Designing a nanobody against a bacterial receiver domain

This site asks a binder to satisfy two kinds of chemistry at once. Hydrophobic side chains on its strands and loops lie close to a helix bearing charged and polar groups, so covering the greasy parts risks burying a polar group without a partner. The target is a bacterial cyclic-phosphate processing receiver domain-containing protein, and the binder is a nanobody. All structures and binding effects described here are computed predictions, not measurements.

Target sequence: MKIFLDDERVPPKDWTLVRWPNEAIELLKTEKVSIISLDHDLGNDEKGTGYDVILWIEEAVATTNYDPPQILVHSANTSARQKMQAGILNINRLLKLRA

Starting nanobody: QVQLVESGGGLVQAGGSLRLSCAVSGRTISDSIMGWFRQAPGKEREFVAGINVIIDDTYVADSAKGRFTISRDNAKNSVYLQMDSLKPEDTALYYCAATLKNLGSADLPEEEYEYWGQGTQVTVSS

Folding the sequences together gives this model.
């Protein structure tokens, strides 16, 4: 399953559109997601941002044997992209340390 | 072996246009993040534009936003940088770069790119 977290954009062909971070996290818990692409700004900060998904994945990798999907970012927000990219690199580092 | 070959550079008047091409051999670009960087004399190399080919997501640096467009042609295994409204400050050696570790965004830090071309010179006269 390939999931696309966004509030406005049309997902790539054969990808599943997901609207909110908690919905994305519930799918990630199934461990059937092979790839996820994250927007940051989802239109209501009380329901979270794409960064919340990265934080959840990081915690799961740090504290369990969770096997994360491939993680991509498609946000137009420059500072958010940098923050999310740093989080993804940290998840990758944590995975290497578990080996 | 993976090779990147840039073409399309040259001398152009301010306000003019150029289209840079980056032909990739040795593997398909369909799963890649591709980027364009540039280095002016006496300056550090800087990001210009990137594309995540998996999701067709593009990002253009603020200095080039609205003037430069990155695109790809999977059938030709190539990426392009369309440069419009060129300014003398766009004068630089332009590099195509690629990574097969498609993790994150289209504007990856320079050190995340595994493969680099030789560069093509763009000179914008006033």
């Amino acid at each position: 399953m390939k999931i696309f977290l966004d509030d406005e954009r049309v997902p790539p062909k054969d990808w599943t559109l997901v609207r909110w971070p908690n919905e994305a996290i519930e799918l990630l818990k199934t461990e059937k997601v092979s790839i996820i692409s994250l927007d940051h700004d989802l239109g209501n900060d009380e329901k979270g941002t794409g960064y919340d998904v990265i934080l959840w994945i990081e915690e799961a990798v740090a504290t369990t044997n969770y096997d994360p999907p491939q993680i991509l970012v498609h946000s137009a927000n420059t500072s958010a992209r940098q923050k999310m990219q740093a989080g993804i690199l940290n998840i990758n580092r944590l995975l290497k340390l578990r080996a | 072996q993976v090779q990147l070959v840039e073409s399309g550079g040259g001398l152009v008047q301010a306000g003019g246009s150029l289209r840079l091409s980056c032909a990739v051999s040795g593997r398909t670009i369909s799963d890649s993040i591709m980027g364009w960087f540039r280095q002016a004399p006496g300056k550090e190399r800087e990001f210009v534009a990137g594309i995540n080919v998996i999701i067709d997501d593009t990002y253009v640096a603020d200095s080039a936003k609205g003037r430069f467009t990155i695109s790809r042609d999977n059938a030709k295994n190539s990426v392009y940088l369309q440069m419009d409204s060129l300014k003398p400050e766009d004068t630089a050696l332009y590099y195509c770069a690629a990574t097969l570790k498609n993790l994150g965004s289209a504007d990856l830090p320079e050190e995340e790119y595994e493969y680099w071309g030789q560069g093509t010179q763009v000179t914008v006269s006033s």

Numbering runs sequentially along each chain, with no antibody scheme. The nanobody starts out using two loops: CDR2, which includes positions 52 to 59, and CDR3, which includes 102 to 112. Each variant is made from the current lead, meaning the best design so far, and compared with it. Substitutions are always in the binder.

Asp57Pro, in CDR2, gives a poorer predicted binder than the starting design. The aspartate rests against the target's His74 and forms a salt bridge with its Arg81, whereas the proline variant cannot be placed reliably on the target. Proline removes the charge and restricts the backbone, and either could be responsible.

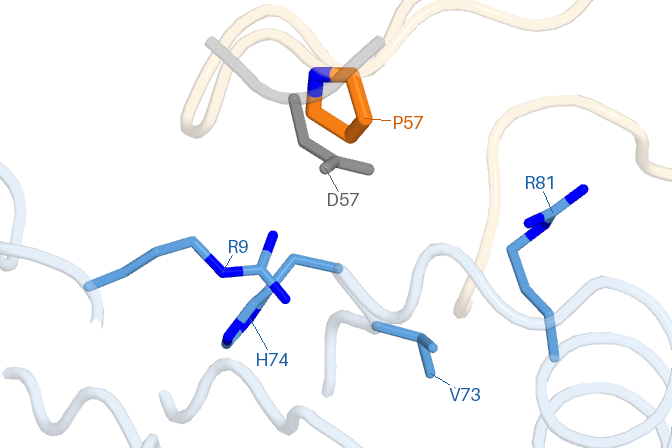
Asp57Pro near target Arg9, His74 and Arg81, with the old side chain gray, the new one orange and target residues blue. Here and below, any dashes link polar atoms that lie close in one sampled model; the text counts only contacts that most of the models share.

Ala106Leu, in CDR3, is predicted to impair binding severely. Alanine only grazes the target's Arg81, and with leucine the model finds no dependable arrangement of the complex. Perhaps there is little room here: a light contact does not necessarily mark a cavity waiting to be filled.

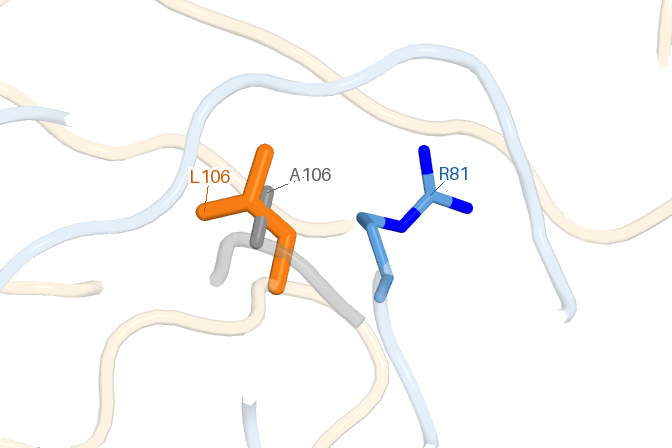
Ala106Leu beside target Arg81.

Ile54Val and Leu103Ile together score below the starting design. Ile54 lies against the target's Trp15 and Leu72, while Leu103 touches its Asn92 and makes a backbone hydrogen bond to Gln85. The new contacts are unknown because the docking becomes uncertain. Valine shortens one side chain and isoleucine moves the other's branch toward the backbone, but their effects cannot be separated.

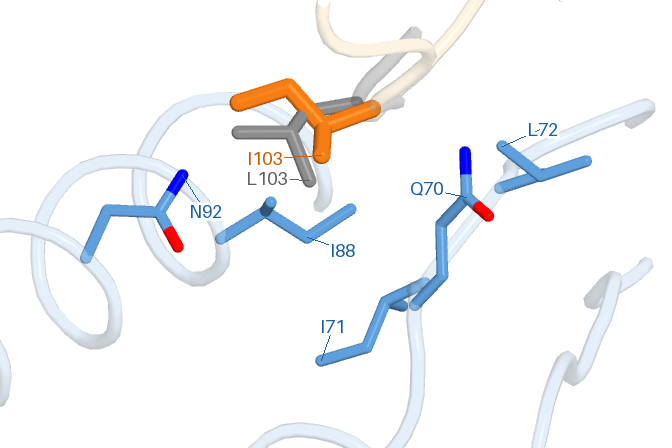
Leu103Ile with target Gln70, Leu72, Ile88 and Asn92.

Tyr59Ile with Ser105Pro brings a predicted gain, and the pair becomes the current lead. Ile59 keeps the tyrosine's contact with target Arg81 but gives up its hydrogen bond to Thr78. Pro105 loses serine's backbone hydrogen bond to Gln85, yet now sits against Arg81 and Gln85 as well as Val73. The salt bridge from binder Asp57 to Arg81 also disappears, so that particular pairing is dispensable. Better packing or a stiffer CDR3 may outweigh the lost polar bonds, though neither substitution can take the credit alone.

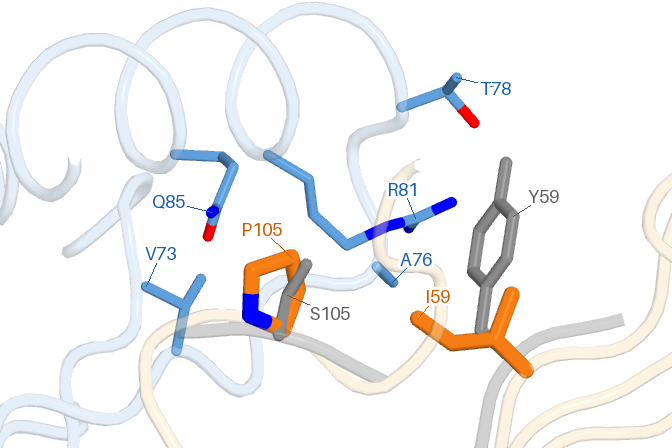
Ser105Pro and Tyr59Ile among target Val73, Thr78, Arg81 and Gln85.

Leu103Arg makes a much better predicted binder and is carried forward. In the current lead, leucine merely brushes the target's strand from Gln70 to Leu72 and the helix residues Gln85, Ile88 and Asn92. Arginine settles firmly against Ile88 and Asn92. No salt bridge appears, so the likely benefit is reach: its long aliphatic stem can cover a hydrophobic residue while the charged tip stays in polar surroundings.

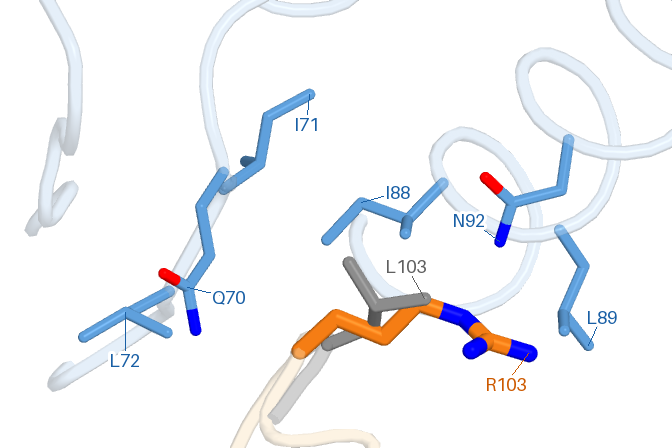
Leu103Arg with target Leu72, Ile88, Leu89 and Asn92.

Combining Pro105Leu and Leu108Arg produces a large predicted loss. Pro105 is nestled among the target's Val73, Arg81 and Gln85, and Leu108 has only a glancing contact with Gln85. The variant has no trustworthy binding geometry. Leucine may crowd the proline's niche, or the added positive charge may sit badly near target Arg81.

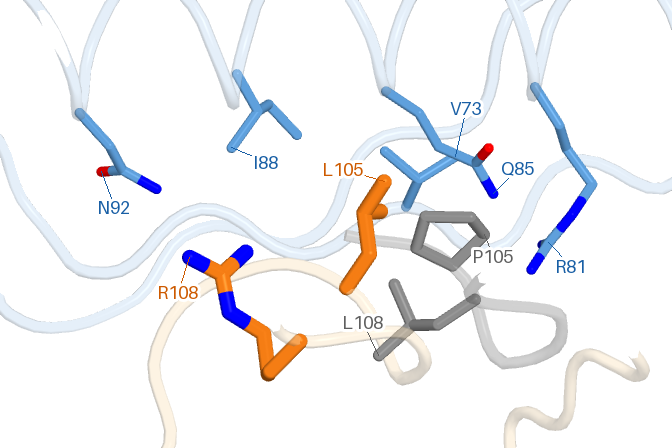
Pro105Leu and Leu108Arg near target Val73, Arg81 and Gln85.

Asp107Glu scores far below the current lead. Aspartate both lies against target Arg81 and forms a salt bridge with it; glutamate does neither and just skims Gln85. Binder Arg103 gains a hydrogen bond to Asn92, which does not compensate. Since the charge is unchanged, the extra methylene probably puts the carboxylate in the wrong place.

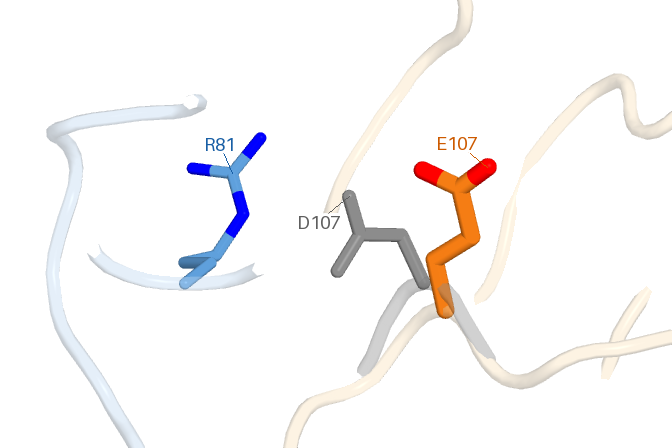
Asp107Glu beside target Arg81.

Asn52Trp together with Asp107Glu is also a far poorer predicted binder. Asn52 only just reaches target Leu72, Asp107 supplies the Arg81 salt bridge, and the double variant cannot be docked with any certainty. Glutamate already causes a large loss by itself, so this says little about tryptophan at 52.

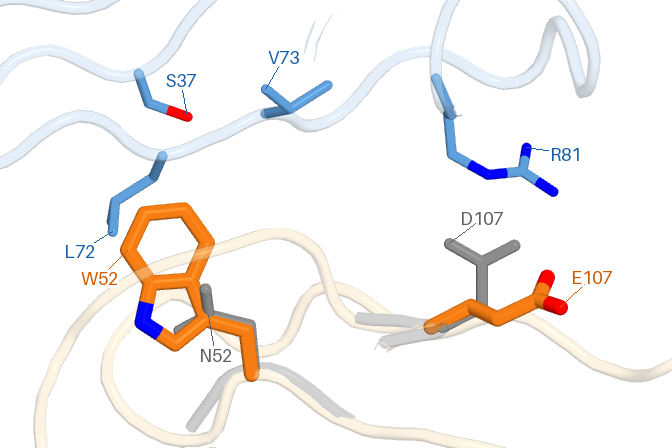
Asn52Trp and Asp107Glu, laid onto the earlier design's pose, with target Leu72 and Arg81.

With Asn102Leu and Pro105Gly, predicted binding is impaired. Leu102 leans on target Gln70 where asparagine made a backbone hydrogen bond. Gly105 makes a backbone hydrogen bond to Gln85 but lacks the proline's packing. Elsewhere, binder Ile54 and Ile55 come away from Leu72, and Arg103 from Ile88. That spread suggests the binder sits differently, possibly because glycine loosens the loop, although the leucine may contribute.

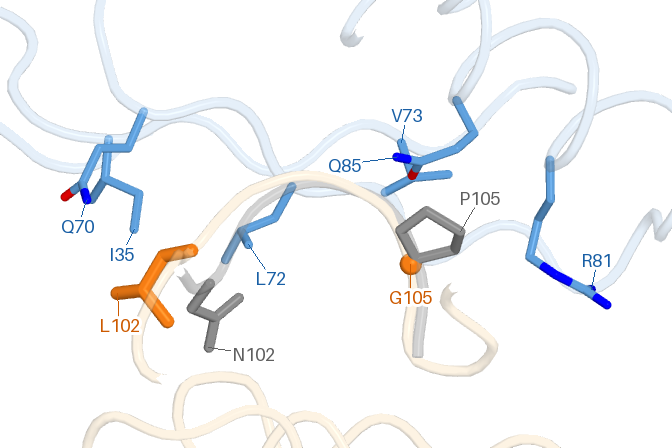
Pro105Gly and Asn102Leu with target Gln70, Val73, Arg81 and Gln85.

Asn52Thr plus Gly104Lys leads to a heavy predicted loss. Asn52 has only its faint contact with target Leu72, but Gly104 hydrogen-bonds backbone to backbone with Ile71 and Val73, much as a neighboring strand would. No reliable complex emerges for the variant. Lysine is the likelier culprit, since such a close approach may leave no space for a side chain, but it is not tested alone.

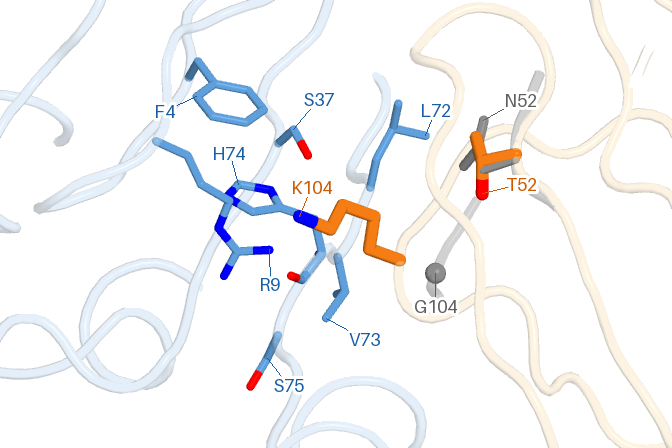
Gly104Lys and Asn52Thr, laid onto the earlier design's pose, near target Leu72, Val73 and His74.

Pro105Ile by itself is predicted to impair binding greatly. The proline's fit against target Val73, Arg81 and Gln85 gives way to an unresolved placement. Hydrophobicity alone is evidently not enough. Read alongside the leucine and glycine variants, this suggests that the position benefits from a compact side chain and a constrained backbone.

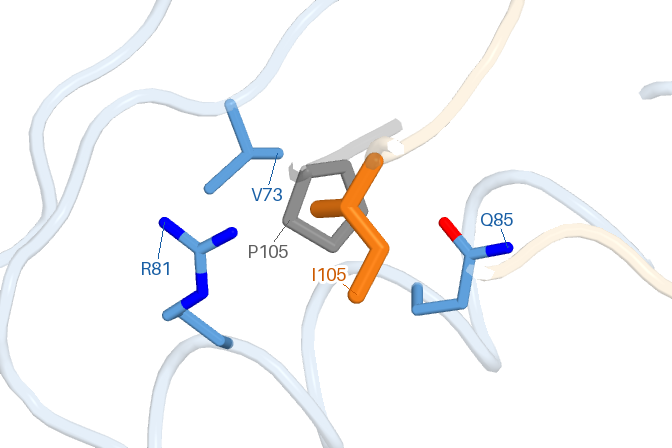
Pro105Ile among target Val73, Arg81 and Gln85.

Ile55Val scores well below the current lead, a large drop. Isoleucine spans the target's Pro12, Trp15, Ser37, Leu72 and His74, while valine keeps only Pro12 and Trp15. One missing methylene apparently leaves the side chain too short to bridge this largely hydrophobic patch.

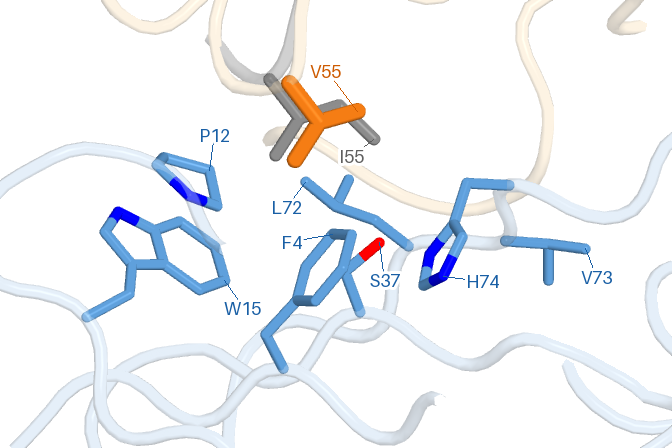
Ile55Val with target Pro12, Trp15, Ser37, Leu72 and His74.

Ile59Leu paired with Gly104Lys yields a much poorer predicted binder. Ile59 rests on target Arg81 and Gly104 pairs with the strand, but the model cannot settle on a position for the variant. Lysine at 104 is common to this loss and the earlier one with Asn52Thr, which strengthens the suspicion against it and leaves leucine at 59 unjudged.

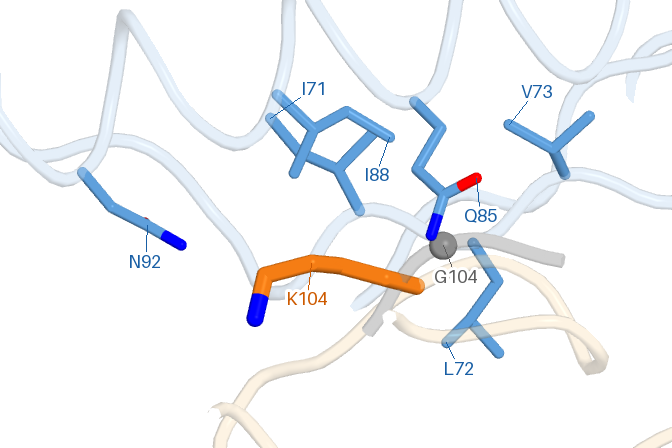
Gly104Lys near target Ile71, Leu72, Val73 and Gln85.

Ile59Glu results in a large predicted loss. An acid next to target Arg81 looks attractive on paper, yet isoleucine's contact is replaced by an ill-defined complex. Both tyrosine and isoleucine offer that arginine a nonpolar surface. Glutamate may be costly to strip of water here, or may be repelled by binder Asp107, which already engages Arg81.

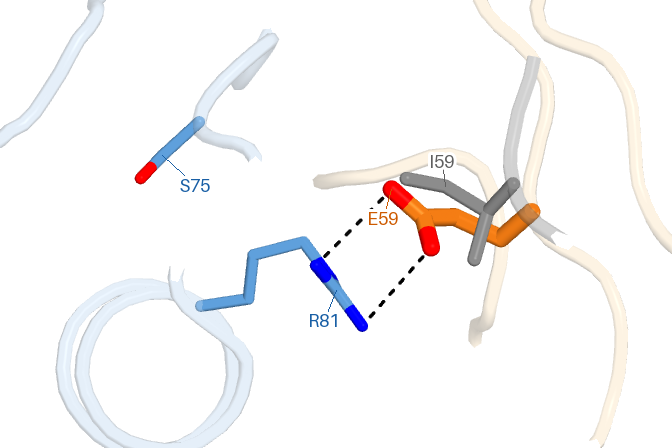
Ile59Glu with target Ser75 and Arg81.

For Glu112Gly, the variant scores far below the current lead. Glutamate makes only marginal contact with target Leu89, and glycine makes no consistent contact at all. Binder Arg103 gains a hydrogen bond to Asn92 but loses its packing against Ile88 and Asn92. The small direct contact hardly explains so large an effect; Glu112 may help hold CDR3 in shape.

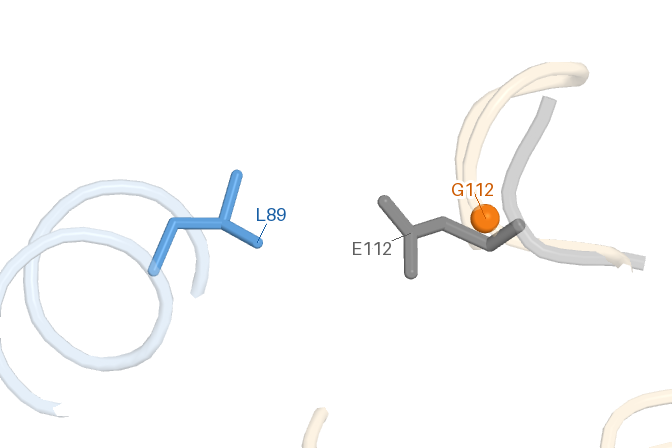
Glu112Gly beside target Leu89.

Asn102Gly and Gly104Asn jointly are predicted to impair binding sharply. Both original residues make backbone hydrogen bonds, Asn102 to target Gln70 and Gly104 to Ile71 and Val73, and after the swap the docking is unreliable. This again fits a need for glycine at 104, though added flexibility at 102 could also matter.

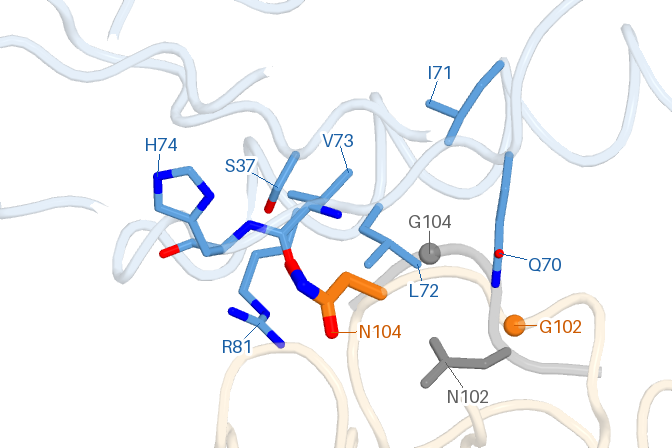
Gly104Asn and Asn102Gly along target Gln70, Ile71, Leu72 and Val73.

Asn52Ile is predicted to improve binding and becomes the current lead. Where asparagine only grazed target Leu72, isoleucine sits firmly against it, a natural match of two hydrocarbon side chains. Binder Ile54 and Ile55 lose their contacts with Leu72, and Ile55 also leaves Ser37. Ile52 thus seems to take over the covering of Leu72, while its neighbors stay on Trp15.

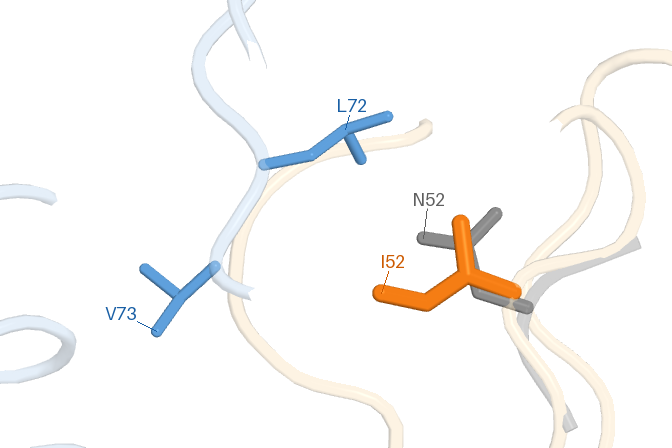
Asn52Ile with target Leu72 and Val73.

The best design overall is this variant, carrying Asn52Ile, Tyr59Ile, Leu103Arg and Ser105Pro. It is a far better predicted binder than the start, and its interface is modelled with confidence.

Final nanobody: QVQLVESGGGLVQAGGSLRLSCAVSGRTISDSIMGWFRQAPGKEREFVAGIIVIIDDTIVADSAKGRFTISRDNAKNSVYLQMDSLKPEDTALYYCAATLKNRGPADLPEEEYEYWGQGTQVTVSS

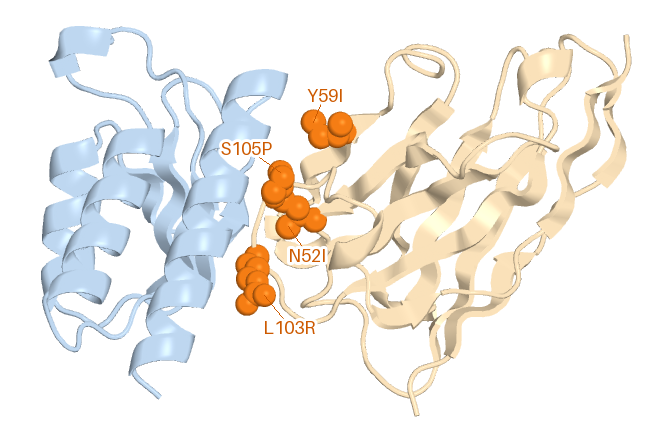
The whole final complex, with the target pale blue, the binder pale orange and side chains that differ from the start as orange spheres.

The predictions favor a binder that covers the target's hydrophobic patch with CDR2 and fits CDR3 between strand and helix. In CDR2, that means isoleucines: binder position 52 on target Leu72, 54 on Trp15, and 55 on Pro12, Trp15 and His74. Binder Ile59 offers a nonpolar face to target Arg81, and Asp57 touches His74 and, in the final model, forms a salt bridge with Arg9.

In CDR3, they favor a long side chain such as arginine at 103 against target Ile88 and Asn92, glycine at 104 for backbone pairing with Ile71 and Val73, compact proline at 105, and short, acidic aspartate at 107 for Arg81. Ala106 and Glu112 are best kept despite their minor contacts.

The predictions argue against shortening Ile55, lengthening Asp107, adding bulk at 105 or 106, and placing proline at 57 or glutamate at 59. Side chains at 104 also look unfavorable, though they appear only alongside other substitutions. At this site, matching length and shape seems to matter as much as matching charge or hydrophobicity.